# A minibinder against a Sphingomonas HIRAN domain

The target was a HIRAN domain-containing protein from Sphingomonas, possibly a single domain of it. Its binding site was a largely nonpolar stretch of β-strands, bordered by loops and a helical segment that carried charged side chains.

Target sequence: MSKIYPVGVVGERNYQASIGRCRAGERVYICHEPDNPYDDMALKVETAGGETIGYIARSSWLRDAIHEQGRGATATIFNIAAGDTGLLGVVLHVTLTDDDIRERSYEAAPIEKAQNSGGLGGFVRRLLR

Starting minibinder, 63 residues: DEREEFREVLRRAPFSEWPAAAKRVAEAMRKRDPGKEVDVFMYDNFLSVRINDEAYIFLPDDQ

The predicted pose of the binder on its target:
């Protein structure tokens, strides 16, 4: 499957510094976040360095593809733009894969980094409100 | 429907007018509901709108 889909990132208000360190074309990772106390189906977007830049929206077709259809996904940053209020926004290029969920990014590094970053609970609570 | 509110305005305008048109819709929406988070992001060949925890992408050709 070679189709590439544009997918917007949400929750970006809480990750502006991390987004500002990113560049278009950069590989990022869509990760499960089962420890999320407000949404155990959350799909977090992380950089290769383990920084969170936001989430996949609850209503996104991508959540259905991953959770209901069992698909994997690879992502790169397609574009970063300042919004009308100055907030940086991110759109990803996403390709679905036939592999099962991408457990490597979730298992290998992000759990330790997420605990050390300390931002998970605050972001999720605000996002879900 | 907030997504549809943007779609109706943008569908009737050329892409060059989308930044101004979308900003007007966003400003009206913010005034109507001050607790709503609305942000408009203009990219080279499409426009994205974030409304609270939802993101919508609008392409100029109505494809």
């Amino acid at each position: 499957m070679s189709k590439i889909y544009p997918v917007g990132v949400v929750g970006e208000r809480n990750y502006q510094a991390s987004i500002g360190r990113c560049r278009a074309g950069e590989r990022v990772y869509i990760c499960h976040e089962p420890d999320n106390p407000y949404d155990d189906m959350a799909l977090k977007v992380e950089t290769a360095g383990g920084e969170t830049i936001g989430y996949i929206a609850r209503s996104s077709w991508l959540r259905d593809a991953i959770h209901e259809q069992g698909r994997g996904a690879t992502a790169t940053i397609f574009n970063i733009a300042a919004g009308d209020t100055g907030l940086l926004g991110v759109v990803l290029h996403v390709t679905l894969t036939d592999d099962d969920i991408r457990e490597r990014s979730y298992e290998a590094a992000p759990i330790e980094k997420a605990q050390n970053s300390g931002g998970l609970g605050g972001f999720v609570r605000r996002l879900l409100r | 429907d907030e997504r549809e509110e943007f779609r109706e305005v943008l569908r009737r305008a050329p892409f060059s007018e989308w930044p101004a048109a979308a900003k007007r819709v966003a400003e009206a929406m913010r005034k109507r509901d001050p607790g709503k988070e609305v942000d408009v992001f203009m990219y080279d060949n499409f426009l994205s709108v974030r409304i609270n925890d939802e993101a919508y992408i609008f392409l100029p050709d109505d494809q």

All structures were predicted, and the effect of each substitution was deduced from the computed interface rather than measured.

In the starting complex, binder F41, Y43, F46, A55 and I57 covered the target's strands. Along one edge, binder V40 made a backbone hydrogen bond with target D84, which also formed a salt bridge with binder R30. Binder E37 and D39 paired with target R13, and binder R50 with target E12. Each variant was made from the parent, meaning the best design at that point.

## The face over the target's strands

The predicted interface after I57W was plausibly less stable than the parent's. Binder I57, on the third strand, had rested against target P6, V7 and V91, and with tryptophan there the binder could not be placed reliably. The indole may have been too bulky for that patch.

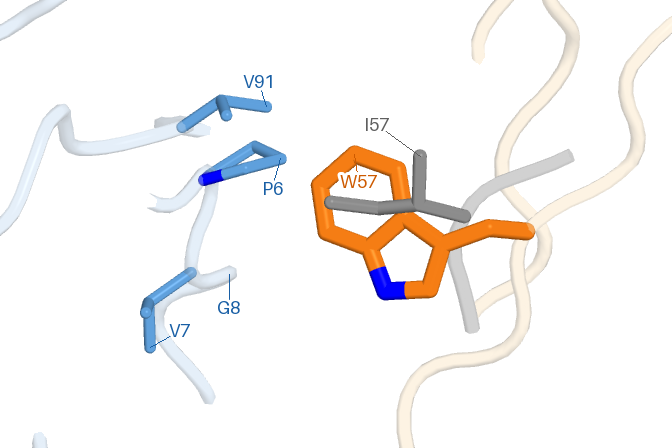
Binder I57W beside target P6, V7, G8 and V91, with the old side chain gray, the new one orange and the target's residues blue. These views use one predicted model apiece and draw its polar contacts as dashes; the text goes by what most predictions agree on, which may be fewer bonds.

In silico, F46K with R50K was expected to lower affinity. Binder F46 had reached from a loop to target F78 and V91, while R50, on the second strand, lay against target V10 and paired with E12. No dependable complex emerged. Lysine would keep the charge at position 50 but put a charge against nonpolar surface at 46; either change could have contributed.

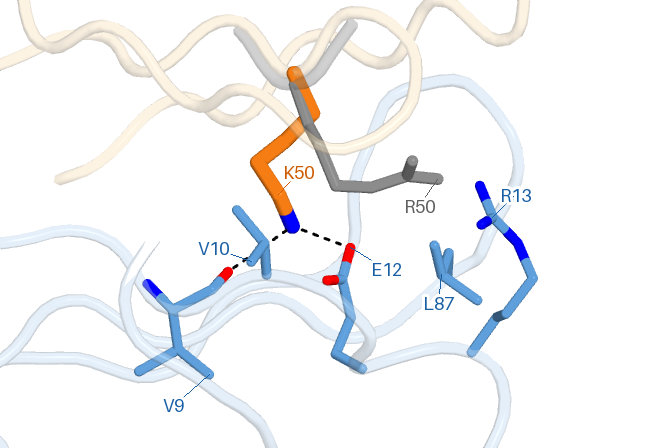
Binder R50K with target V9, V10, E12, R13 and L87.

Y43H probably improved predicted binding, and by a large margin. In the binder loop after the first strand, tyrosine had contacted target N79, I80, A81 and V91 and hydrogen-bonded to the G89 backbone. Histidine stayed against N79, A81 and V91 but hydrogen-bonded to N79 instead, and binder F41 gained contact with target A81. The smaller polar ring may have suited N79 while letting its neighbor settle. This variant became the parent.

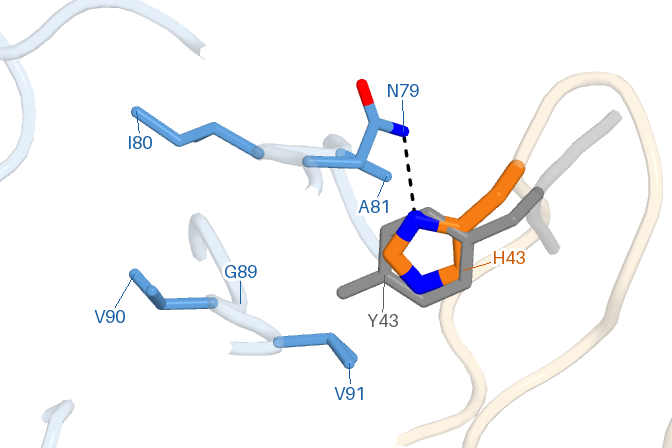
Binder Y43H with target N79, I80, A81, G89 and V91.

## The flanking loops and the binder's sheet

Per the model, D44E with D53N probably did not alter affinity. Both sat in binder loops at the rim. D44 had only grazed target N79, and glutamate found no lasting partner; position 53 brushed target V10, A57 and R58 with or without its charge. Such marginal contacts presumably left little to gain or lose, and the parent was kept.

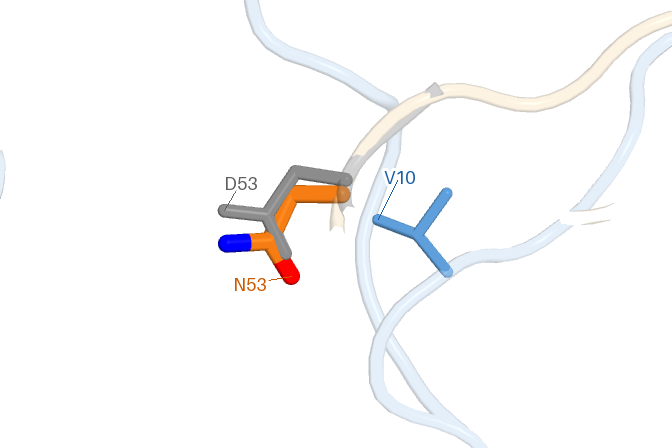
Binder D53N near target V10.

For V40N with I57W, the computed binding verdict was strongly unfavorable. Binder V40, on the first strand, had bonded through its backbone to target D84, and I57 had met target P6 and V7. The variant's placement was uncertain. Tryptophan had already fared poorly alone, and asparagine is a weaker strand former than valine, but the change of parent prevented a clean division of blame.

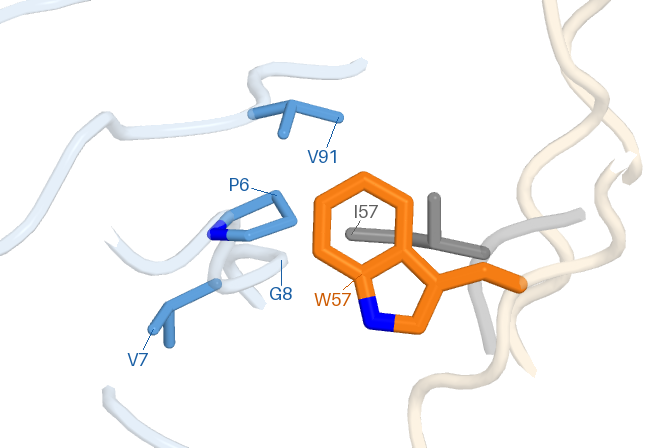
Binder I57W with target P6, V7, G8 and V91.

After V40W, R50K and D53L, the modelled interface was plausibly less stable. Binder W40 kept the backbone bond to target D84 and leaned on that residue, while L53 remained peripheral. Binder K50 retained the salt bridge to target E12 and bonded to the V9 backbone, but lost arginine's packing against V10 and E12. Elsewhere, binder D39 gained contact with target G83 and D84, as binder F41 and H43 lost target L88 and A81, respectively. Looser packing may have outweighed the additions.

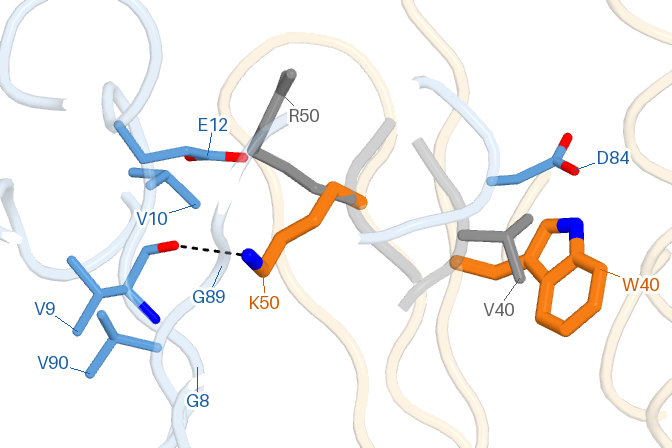
Binder R50K and V40W with target V9, V10, E12 and D84.

In silico, R50K, E54P and I57L together were expected to lower affinity sharply. In the parent, these binder positions had engaged target V10 and E12, S59, and P6 and V7, respectively; the variant gave no trustworthy arrangement to compare. Proline lacks a backbone amide hydrogen and could have distorted the third strand, although its effect was not isolated.

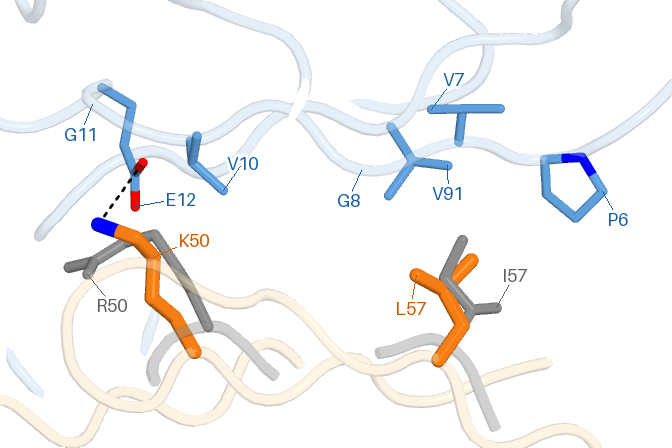
Binder R50K and I57L with target P6, V7, V10, E12 and V91.

## Around target N79 and S59

H43L with E54H probably impaired predicted binding severely. Binder H43 had hydrogen-bonded to target N79, and binder E54, on the third strand, to target S59. Leucine's side chain cannot make the former bond, and histidine may have been a poor replacement in the latter. With no reliable docking, their shares remained unknown.

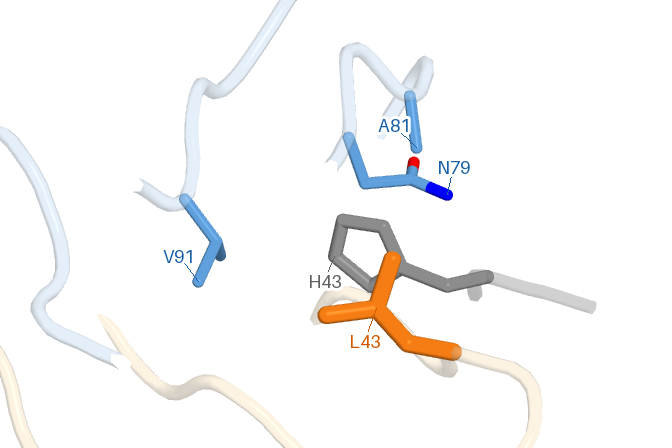
Binder H43L with target N79, A81 and V91.

Per the model, E54L alone probably lowered affinity. The binder's glutamate had hydrogen-bonded to target S59, whereas leucine merely skimmed V10 and S59. A polar contact had apparently been given up without useful hydrophobic burial in return.

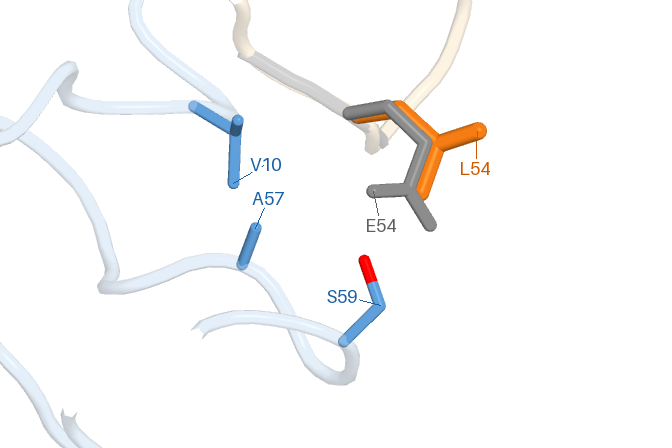
Binder E54L with target V10, A57 and S59.

For H43N, the predicted binding verdict was strongly unfavorable. Asparagine kept the hydrogen bond to target N79 but lost the ring's close contact with N79, A81 and V91. Binder F41 also lost target A81, and binder R50 exchanged its packing against target V10 and E12 for bonds to the V9 and V90 backbones. The hydrogen bond alone therefore seemed insufficient: histidine probably also filled the space better than either the smaller asparagine or the larger tyrosine.

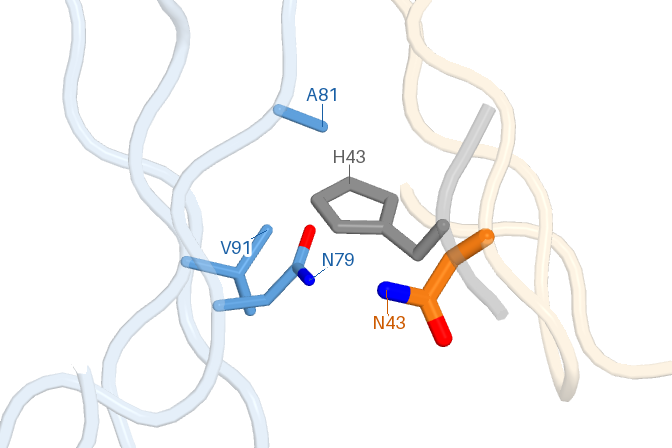
Binder H43N with target N79, A81 and V91.

## The scaffold and the edges of the sheet

After R3Y, E8A and I51V, the predicted interface was plausibly more stable. Positions 3 and 8 lay in the binder's first helix and 51 in its second strand, and none had a persistent target contact before or after. The contacts did not explain the gain. All three substitutions were carried forward with Y43H as the new parent.

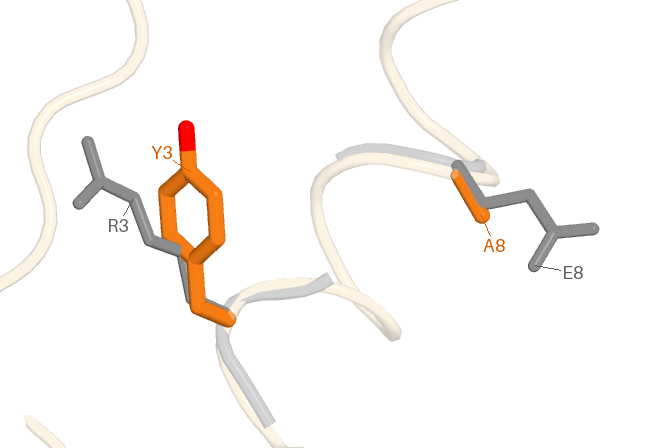
Binder R3Y and E8A, with the old binder laid onto the new pose and no target residue close enough to draw.

In silico, S48A, E54R and L59R together were expected to lower affinity greatly. Position 48, on the binder's second strand, stayed in marginal contact with target V91, and R59, in the loop after the third strand, just reached target P6. Binder R54 lost the hydrogen bond to target S59 and only grazed V10. That loss echoed E54L, though the other substitutions may have added to the cost.

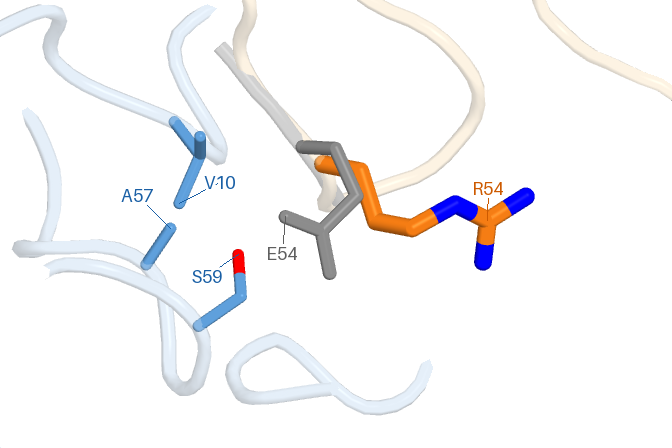
Binder E54R with target V10, A57 and S59.

V40N, F41L and D53E together probably impaired modelled binding severely. On the binder's first strand, F41 had spanned target A81, G83, L87, L88 and G89; leucine no longer reached L87 or L88. Binder N40 kept the backbone-to-backbone bond with target D84, and E53 stayed peripheral. Binder D39 gained contacts along target G83 to T85, but the salt bridge from binder R30 to target D84 disappeared. Reduced nonpolar coverage and an altered grip on this loop were both plausible causes.

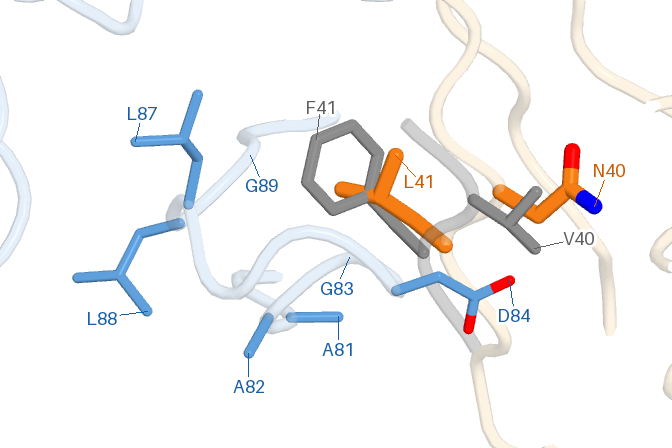
Binder F41L and V40N with target A81, G83, D84, L87, L88 and G89.

Per the model, R30Y, D53V and I57F together probably lowered affinity a great deal. R30, on the binder's second helix, had paired with target D84; binder D53 had brushed target V10, A57 and R126; and binder I57 had met target P6 and V91. No convincing binding mode was found. Tyrosine could not preserve the salt bridge, and phenylalanine may have crowded position 57, but neither was tested alone.

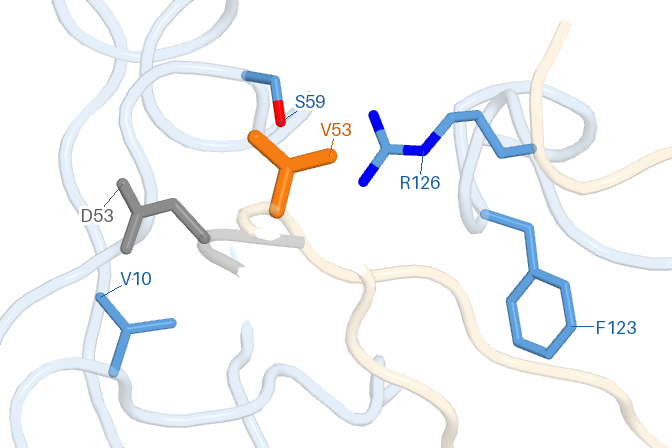
Binder D53V with target V10, S59, F123 and R126.

## The patch around target F78

For A26N, F46G and D53Q, the computed binding verdict was strongly unfavorable. A26, on the binder's second helix, had only a glancing contact with target D84, and binder D53 was similarly marginal, whereas F46 had lain against target F78, N79 and V91. The resulting complex was too uncertain to interpret. Removing the aromatic ring seemed the likeliest cause, although the substitutions came together.

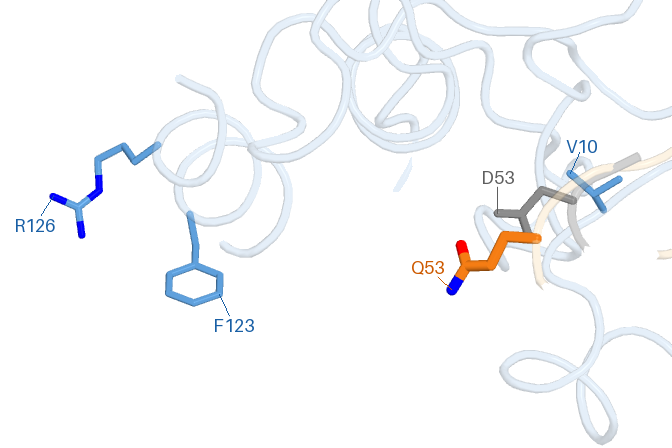
Binder D53Q with target V10, F123 and R126.

The predicted interface after F46E alone was plausibly far less stable. A carboxylate replaced the binder ring that had covered target F78, N79 and V91, and the binder no longer took a well-defined position. This variant isolated position 46, suggesting that its mostly nonpolar surroundings needed hydrophobic cover and offered little compensation for burying a charge.

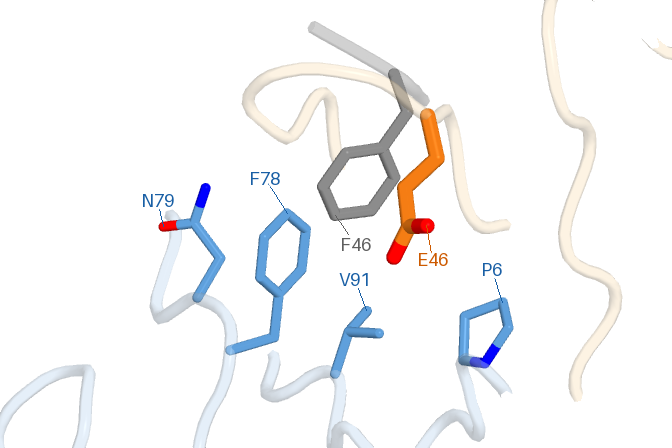
Binder F46E with target P6, F78, N79 and V91.

In silico, P19E with L59F was expected to raise affinity. Position 19, in the binder's second helix, had no stable target contact in either form. Binder L59 had none either, but phenylalanine reached target P6 and F78, while binder H43 lost contact with target V91. The new ring plausibly extended the hydrophobic patch formed by binder F46 and I57, though a contribution from P19E could not be excluded. Both substitutions entered the parent.

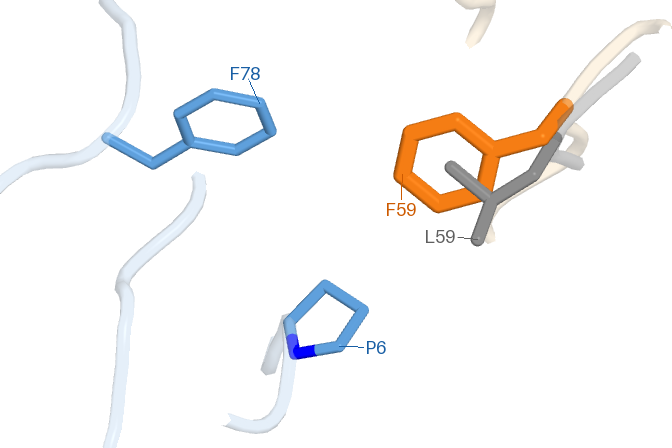
Binder L59F with target P6 and F78.

A26E with F46R probably impaired predicted binding severely. Binder A26 had sat at the fringe of target D84, and binder F46 against target F78, N79 and V91. The variant could not be docked with confidence. Glutamate might have repelled D84, and arginine fitted the pattern of poor results whenever position 46 carried a charge. The parent was retained.

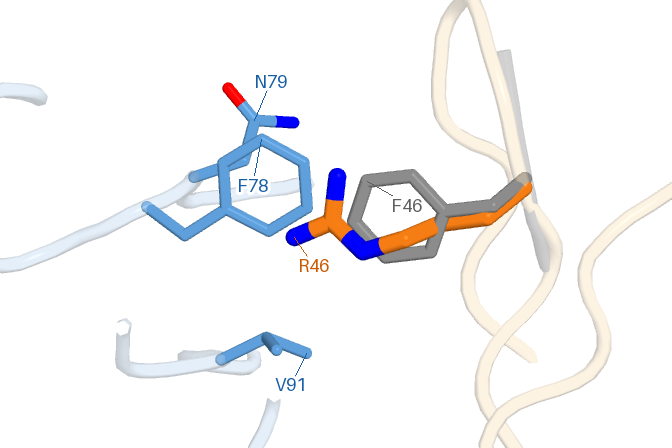
Binder F46R with target F78, N79 and V91, the variant laid onto the earlier design's pose.

## The interface as a whole

The best design carried R3Y, E8A, P19E, Y43H, I51V and L59F. Its interface was confidently predicted, and its computed binding was far better than that of the starting design.

Final sequence: DEYEEFRAVLRRAPFSEWEAAAKRVAEAMRKRDPGKEVDVFMHDNFLSVRVNDEAYIFFPDDQ

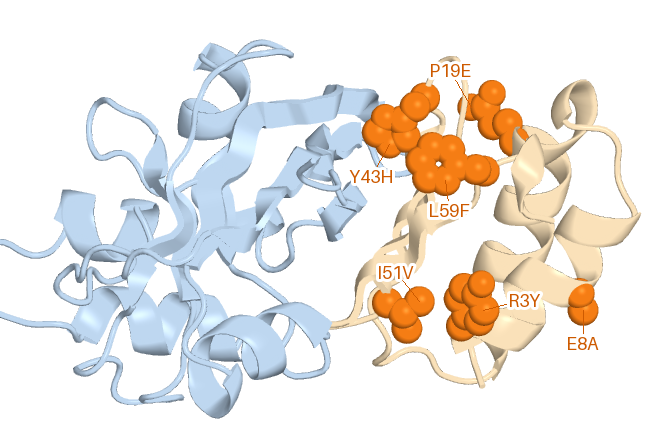
The whole final complex, with the target pale blue, the binder pale orange and the side chains that differ from the start as orange spheres.

The predictions favored close, mostly nonpolar coverage of the target's strands. On the binder, that meant phenylalanine at 41 over target A81, G83 and L87 to G89, at 46 over F78 and V91, and probably at 59 over P6 and F78. Isoleucine suited position 57. Position 43 did best with histidine, a compact ring able both to pack and to hydrogen-bond with target N79.

Around that core, the favored designs kept polar partners for the rim: binder E54 for target S59, binder R50 for target V10 and E12, binder E37 for target R13, and binder R30 and the V40 backbone for target D84. Of these, only E54 was tested alone. The predictions argued against tryptophan at 57, a charge or loss of the ring at 46, asparagine at 43, and giving up the hydrogen bond at 54. Less directly, through combined substitutions, they also disfavored a smaller side chain at 41 and lysine at 50.